Biochemist: The target is an (S)-ureidoglycine aminohydrolase cupin domain-containing protein from Dothideomycetes: MPVDFQSATERFKIPEAFGSHVFFRDIAGTKDADRAQDRLVGIWFRIEKGPEVGPGIHGYDECGVVWEGTVTLRDEIGNERTLGPGESFFIHRGSEVKFSSTDYGVCYKAAARPQGKL

The starting design is a 94-residue minibinder: GRYANVKVTPLTLEYLRRHVRHLREYGAIDLKDDAEVEAVVAEYRDAPSVDEFLRRVRERFGREIAKLPPNKRAFMEFSLEQFIDIVEYLADLQ

Co-folded model of the target and the binder:
Amino acid sequence: MPVDFQSATERFKIPEAFGSHVFFRDIAGTKDADRAQDRLVGIWFRIEKGPEVGPGIHGYDECGVVWEGTVTLRDEIGNERTLGPGESFFIHRGSEVKFSSTDYGVCYKAAARPQGKL
Amino acid sequence: GRYANVKVTPLTLEYLRRHVRHLREYGAIDLKDDAEVEAVVAEYRDAPSVDEFLRRVRERFGREIAKLPPNKRAFMEFSLEQFIDIVEYLADLQ
């Protein structure tokens, strides 16, 4: 099966989510829907300055790297870290994480879930 | 369904509590305090299986989400599906 390539311009095509200051879109993913336990998606994520926001309990493992700007992650026990370009994170299934930025942040992320979940 | 013989555990109810608090925080369910959060969680304690638990979850929180403005609705649908994913994960470990 051929490799799927995406242009860097995909990071500009991210629709609004999470109210008005968070944007993300699944841009690549596992093509075999019957592999429910083995699915992976690639995601461009952007957050603008604003209140911290999160999806609640994370139903899957997710990792990412800050591409541009800064992103702060805070977990349910109060651990908090502000990340800049090249710094990475891993969010474990069952964690509850809030994202924020003091300016803006852009991440590329991968998540162990079906493509098309929002 | 797939979880007809899988029991709801205290851990599953703890994740439900966290999900109900999340809905409250974002205004998706109108609850005034933690006692009302616990009352919602208590509605699920007697579910005979994870299949029935998930059916009740989708029905109850689907109704609440459907009342929201479109952008908030998409966000809460995303949150609900993540909660369901963790419940199914826990059920699969049994």
């Amino acid at each position: 099966m051929p490799v799927d390539f995406q242009s860097a311009t995909e990071r500009f095509k991210i629709p609004e989510a999470f109210g008005s200051h968070v944007f993300f879109r699944d841009i690549a993913g596992t093509k075999d829907a019957d592999r429910a336990q083995d699915r992976l998606v690639g995601i461009w994520f952007r957050i603008e300055k604003g209140p911290e926001v999160g999806p609640g309990i994370h139903g899957y493992d997710e990792c990412g790297v800050v591409w541009e700007g800064t992103v702060t992650l805070r977990d349910e026990i109060g651990n908090e870290r502000t990340l800049g370009p090249g710094e990475s994170f891993f969010i474990h299934r069952g964690s509850e994480v809030k994202f924020s930025s003091t300016d803006y942040g852009v991440c590329y992320k991968a998540a162990a879930r079906p493509q098309g979940k929002l | 369904g797939r979880y007809a013989n899988v029991k709801v555990t205290p851990l599953t109810l703890e994740y439900l509590r966290r999900h109900v608090r999340h809905l409250r925080e974002y205004g998706a369910i109108d609850l005034k305090d933690d006692a009302e959060v616990e009352a919602v969680v208590a509605e699920y304690r007697d579910a005979p299986s994870v299949d029935e638990f998930l059916r009740r979850v989708r029905e109850r929180f689907g109704r609440e989400i459907a009342k929201l403005p479109p952008n908030k609705r998409a966000f809460m649908e995303f949150s609900l599906e993540q909660f369901i994913d963790i419940v199914e994960y826990l059920a699969d470990l049994q």

Where do they meet?

Structural biologist: Binder helices 1 and 4 lie against the target loop from Val53 to Tyr60, also reaching target Phe18, Phe24, Arg93 and Lys98. All structures and outcomes here are computed rather than measured, each effect coming from a comparison of scores for predicted interfaces. Every mutant is judged against the parent sequence, meaning the best design so far.

Biochemist: What does p.Asp85Tyr do in helix 4?

Structural biologist: It is predicted to improve binding and enters the parent sequence. The binder's aspartate touches target Gly59 and forms a salt bridge with Lys117. Tyrosine gives up that bridge but adds target Tyr60, Arg113 and Pro114, suggesting that a broad ring suits this patch better than a small charge.

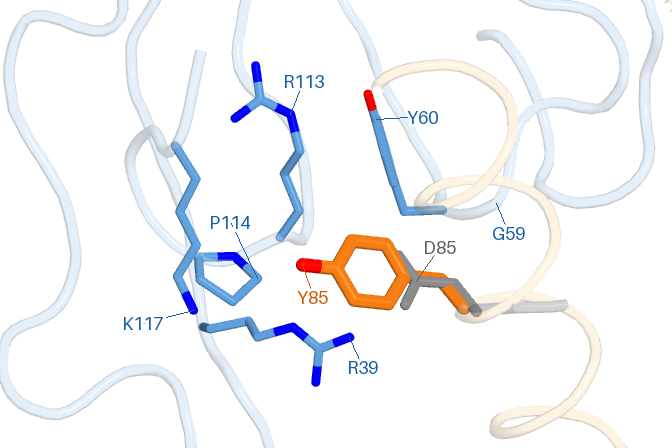
The p.Asp85Tyr swap, old side chain gray and new orange, with target residues including Tyr60, Arg113 and Pro114 in blue. Throughout, dashed lines are the polar contacts of just the one model drawn; a bond that most other predictions lack is treated as absent in the text.

Biochemist: And p.His22Tyr, in helix 1?

Structural biologist: The score is essentially unchanged, so histidine stays. It hydrogen-bonds to the target backbone at Pro55, whereas tyrosine bonds at Gly54. Both rings rest against Pro55 and Gly56, apparently doing equivalent jobs.

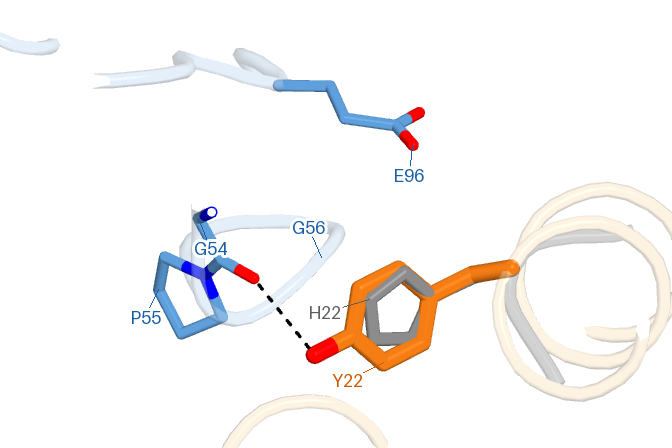
Binder p.His22Tyr with target Gly54, Pro55, Gly56 and Glu96.

Biochemist: How does p.Ile86Glu fare?

Structural biologist: It is far inferior by the score. This helix 4 isoleucine touches target Ile57 and Arg93. Glutamate forms a salt bridge with Arg93 but leaves Ile57, and binder Gln82 loses its hydrogen bond to target Gly59. The charge pair probably cannot repay the cost of replacing a hydrophobic contact with a carboxylate.

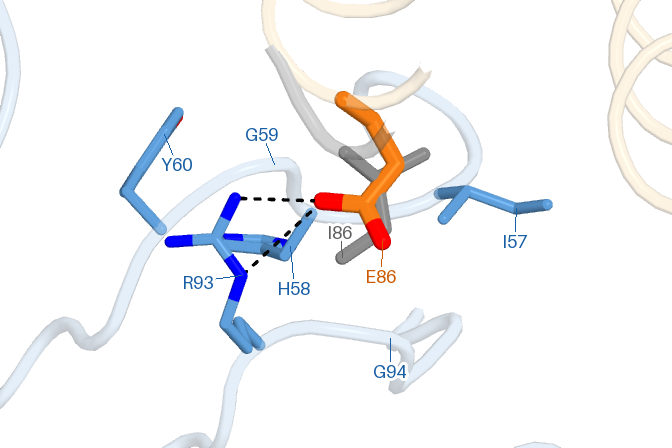
Binder p.Ile86Glu with target Ile57, Gly59 and Arg93.

Biochemist: What about p.Tyr15Phe/p.Ile86Met?

Structural biologist: This mutant is superior by the score, and both swaps join the parent sequence. In helix 1, phenylalanine keeps tyrosine's contacts with target Ile57 and Gly94. Flexible methionine retains target Ile57 and Arg93 and adds Gly94. That may give a closer nonpolar fit, though neither swap can be credited alone.

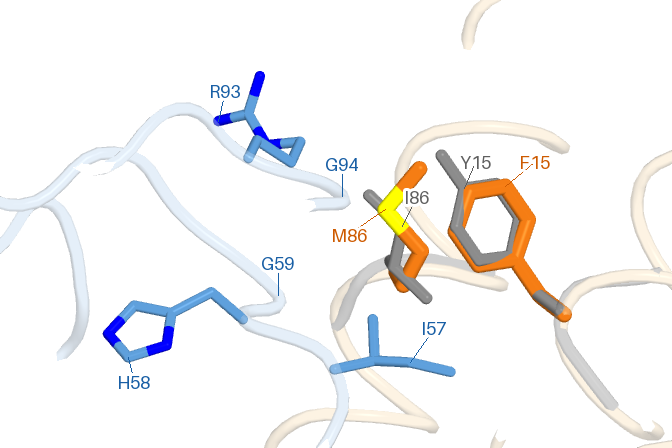
Binder p.Tyr15Phe/p.Ile86Met with target Ile57, Arg93 and Gly94.

Biochemist: Suppose that phenylalanine shrinks, with p.Phe15Val?

Structural biologist: Predicted binding is about level, and phenylalanine remains. Valine still touches target Ile57 but no longer reaches Gly94, so the ring seems dispensable.

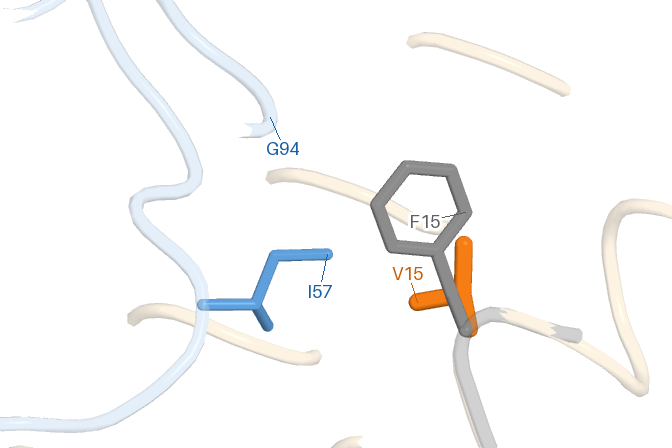
Binder p.Phe15Val with target Ile57 and Gly94.

Biochemist: What happens with p.Glu25Val?

Structural biologist: The swap is predicted to impair binding. Glutamate in helix 1 forms a salt bridge with target Lys98, while valine finds no lasting partner. Losing that charge pair is the likely cost.

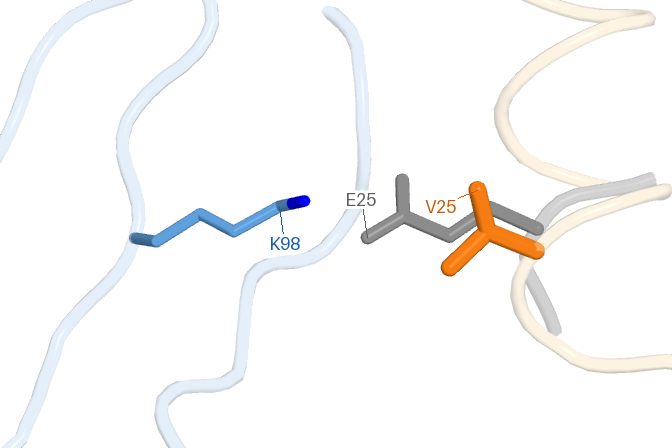
Binder p.Glu25Val with target Lys98.

Biochemist: And p.Ala74Leu, in helix 4?

Structural biologist: It scores about the same and is not kept. Alanine only grazes target Phe18. Leucine reaches target Leu118, but the added hydrophobic contact brings no evident benefit.

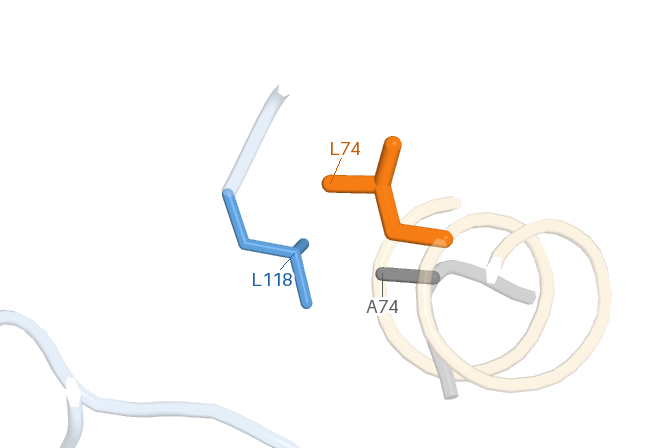
Binder p.Ala74Leu with target Leu118.

Biochemist: Back in helix 1, what does p.His22Ile do?

Structural biologist: By the score, it is inferior. Isoleucine lies against target Gly56 and Ile57, but its side chain cannot replace histidine's hydrogen bond to Pro55. Since tyrosine is tolerated, this position may need a ring that can bond to the loop's backbone.

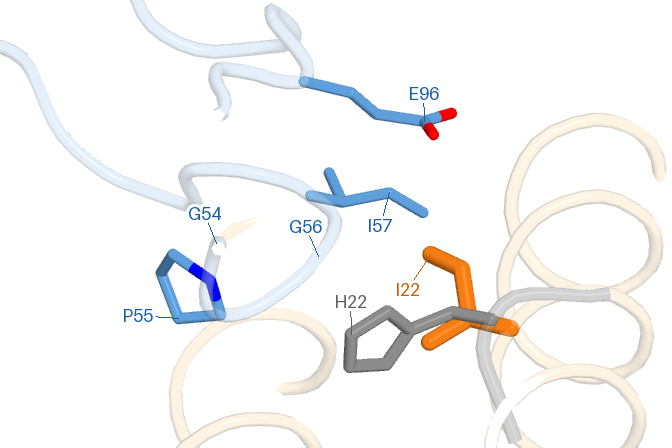
Binder p.His22Ile with target Pro55, Gly56 and Ile57.

Biochemist: And a charge there, p.His22Glu?

Structural biologist: That is predicted to impair binding severely. Glutamate loses the Pro55 bond and pairs with target Lys98, while binder Glu25 loses its own bridge to that lysine. The new carboxylate also sits near target Glu96, which probably repels it, and binder Tyr26 loses its hydrogen bond to target Gly54.

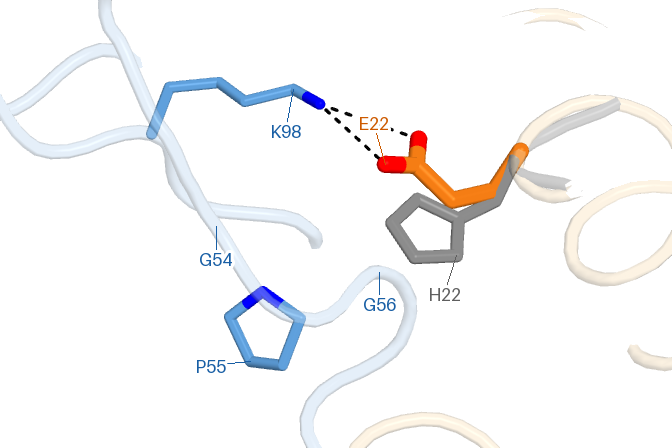
Binder p.His22Glu with target Pro55, Gly56 and Lys98.

Biochemist: How about p.Asn71Leu/p.Ser79Leu, both in helix 4?

Structural biologist: The pair is far inferior by the score. Position 71 goes from brushing target Phe18 and Gly19 to touching Glu16. Leu79 meets target Pro55 but lacks serine's hydrogen bond to its backbone. Binder His22 trades its Pro55 bond for one to target Glu96, and binder Arg18 loses its bond to target Gly94. Bulk at 79 may unsettle the loop contacts, although the two swaps cannot be separated.

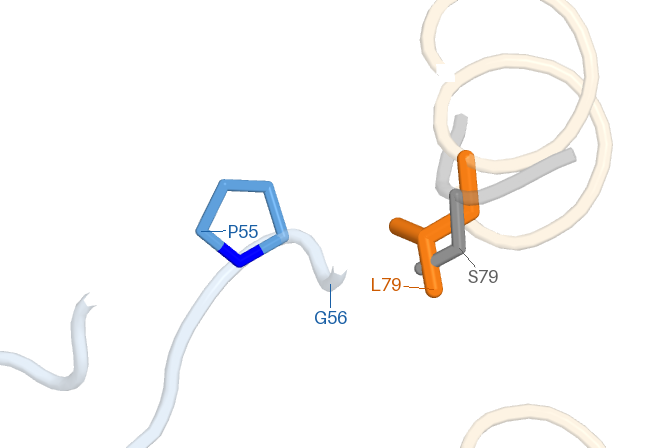
Binder p.Ser79Leu with target Pro55 and Gly56.

Biochemist: What comes of p.Arg18Leu/p.Phe75Met?

Structural biologist: Together they are predicted to impair binding greatly. Binder Arg18, in helix 1, forms a salt bridge with target Glu96 and bonds to the Gly94 backbone; leucine keeps only its contact with Ile57. In helix 4, methionine retains target Phe18 and Val53 but loses the ring's contacts with Gly54 and Pro55. Binder His22 also loses its backbone bond. Either swap, or both, could be responsible.

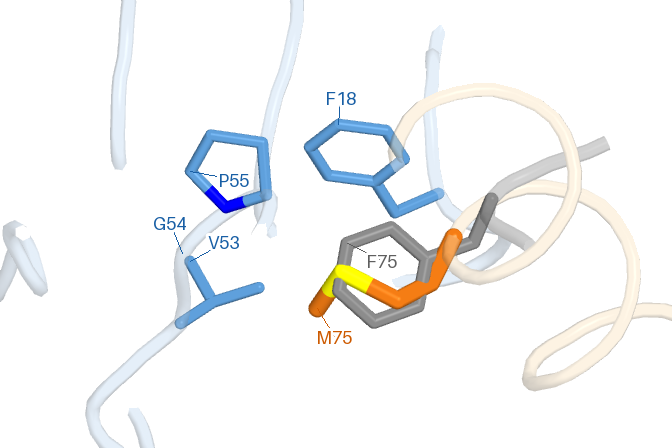
Binder p.Phe75Met with target Phe18, Val53, Gly54 and Pro55.

Biochemist: And p.Tyr89Lys, further along helix 4?

Structural biologist: This mutant is far inferior by the score. Tyrosine lies against target Arg93, as aromatic rings often do with arginine. Lysine touches it too, but brings two positive charges together, and repulsion plausibly outweighs the contacts gained nearby.

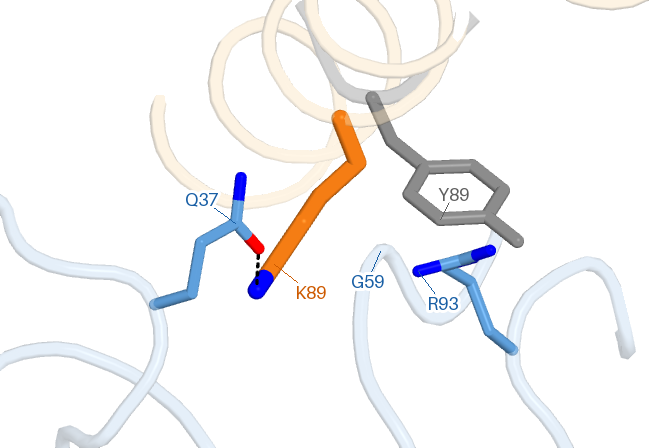
Binder p.Tyr89Lys with target Gln37, Gly59 and Arg93.

Biochemist: What does p.Asn71Asp/p.Phe83Asn do?

Structural biologist: It is predicted to impair binding sharply, which the contacts do not explain. Position 71 loses only a faint touch on target Phe18 and Gly19, and position 83 skims target Ile57 either way. Perhaps Phe83 supports helix 4 within the binder's own fold, but that is conjecture.

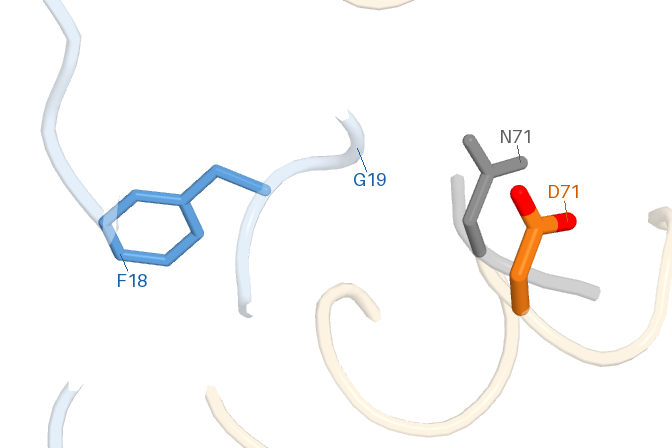
Binder p.Asn71Asp with target Phe18 and Gly19.

Biochemist: How does p.Glu25Pro compare with the parent sequence?

Structural biologist: It is inferior by the score. The bridge to target Lys98 disappears again. Proline may also strain helix 1, but the missing charge would account for both this result and valine's.

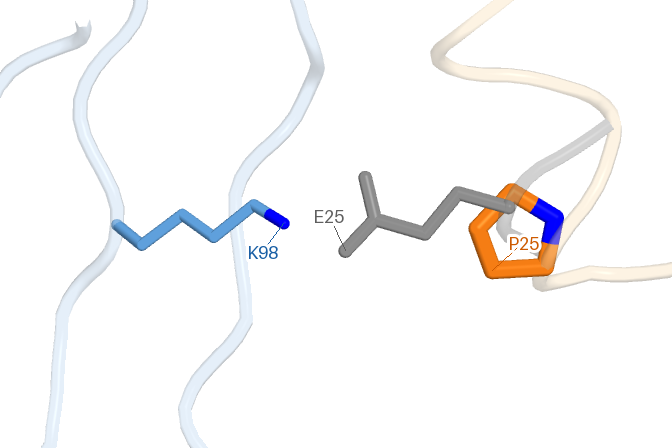
Binder p.Glu25Pro with target Lys98.

Biochemist: And next door, p.Tyr26His?

Structural biologist: There is little predicted difference, so tyrosine stays. It touches target Val53 and hydrogen-bonds to the Gly54 backbone, while histidine makes no persistent contact. Those interactions apparently contribute little.

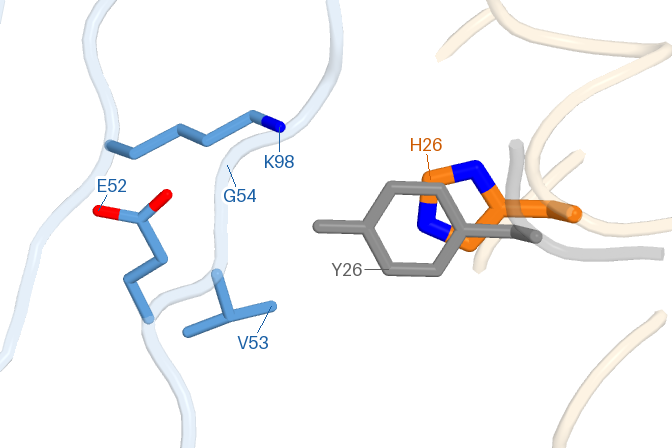
Binder p.Tyr26His with target Glu52, Val53, Gly54 and Lys98.

Biochemist: What about p.Gln82Gly, in helix 4?

Structural biologist: It is predicted to improve binding and joins the parent sequence. Glutamine touches target Pro55 and Tyr60 and hydrogen-bonds to Tyr60 and the Gly59 backbone. Glycine instead bonds to Gly59 backbone to backbone. Binder Met86 now reaches Gly59 too, and binder Phe78 exchanges target Leu118 for Arg113. Removing the side chain may let the helix settle closer to the loop.

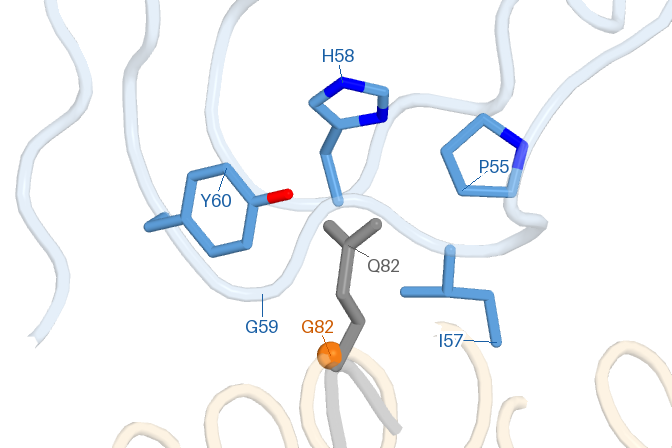
Binder p.Gln82Gly with target Pro55, Gly59 and Tyr60.

Biochemist: Which design is best overall?

Structural biologist: The one carrying p.Tyr15Phe/p.Gln82Gly/p.Asp85Tyr/p.Ile86Met is far superior to the start by the score, and its interface is confidently predicted. Its sequence is: GRYANVKVTPLTLEFLRRHVRHLREYGAIDLKDDAEVEAVVAEYRDAPSVDEFLRRVRERFGREIAKLPPNKRAFMEFSLEGFIYMVEYLADLQ

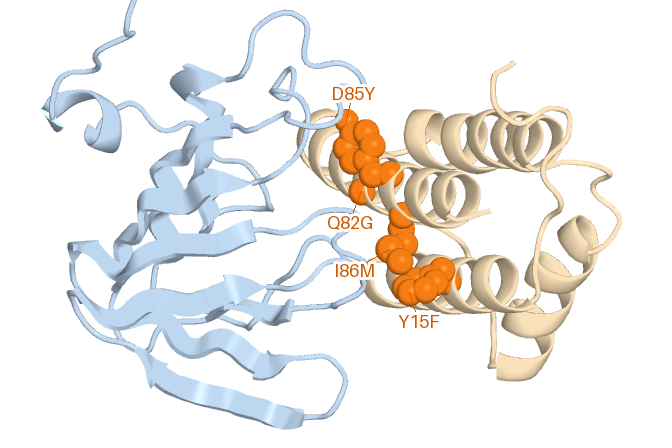
The whole final complex, target pale blue and binder pale orange, with side chains that differ from the start as orange spheres.

Biochemist: So what does this target want from a binder?

Structural biologist: The predictions favor a close fit to its Val53 to Tyr60 loop, with hydrogen bonds to that backbone from binder His22, Ser79 and Gly82; tyrosine also serves at 22. Around these, they favor tyrosine at 85 against target Tyr60 and Pro114, a nonpolar side chain at 86 beside target Ile57, and tyrosine at 89 against target Arg93. Binder Phe75 and Phe78 cover target Phe18, while binder Glu25 and Arg18 complement target Lys98 and Glu96, respectively. Support for Arg18, Phe75 and Ser79 comes from paired swaps, and for Phe78 from contacts alone.

Binder positions 15, 26 and 74 look more forgiving. The predictions argue against acids at 22 or 86, lysine at 89 and losing the acid at 25. More tentatively, they discourage bulk at 79 and a polar replacement for Phe83.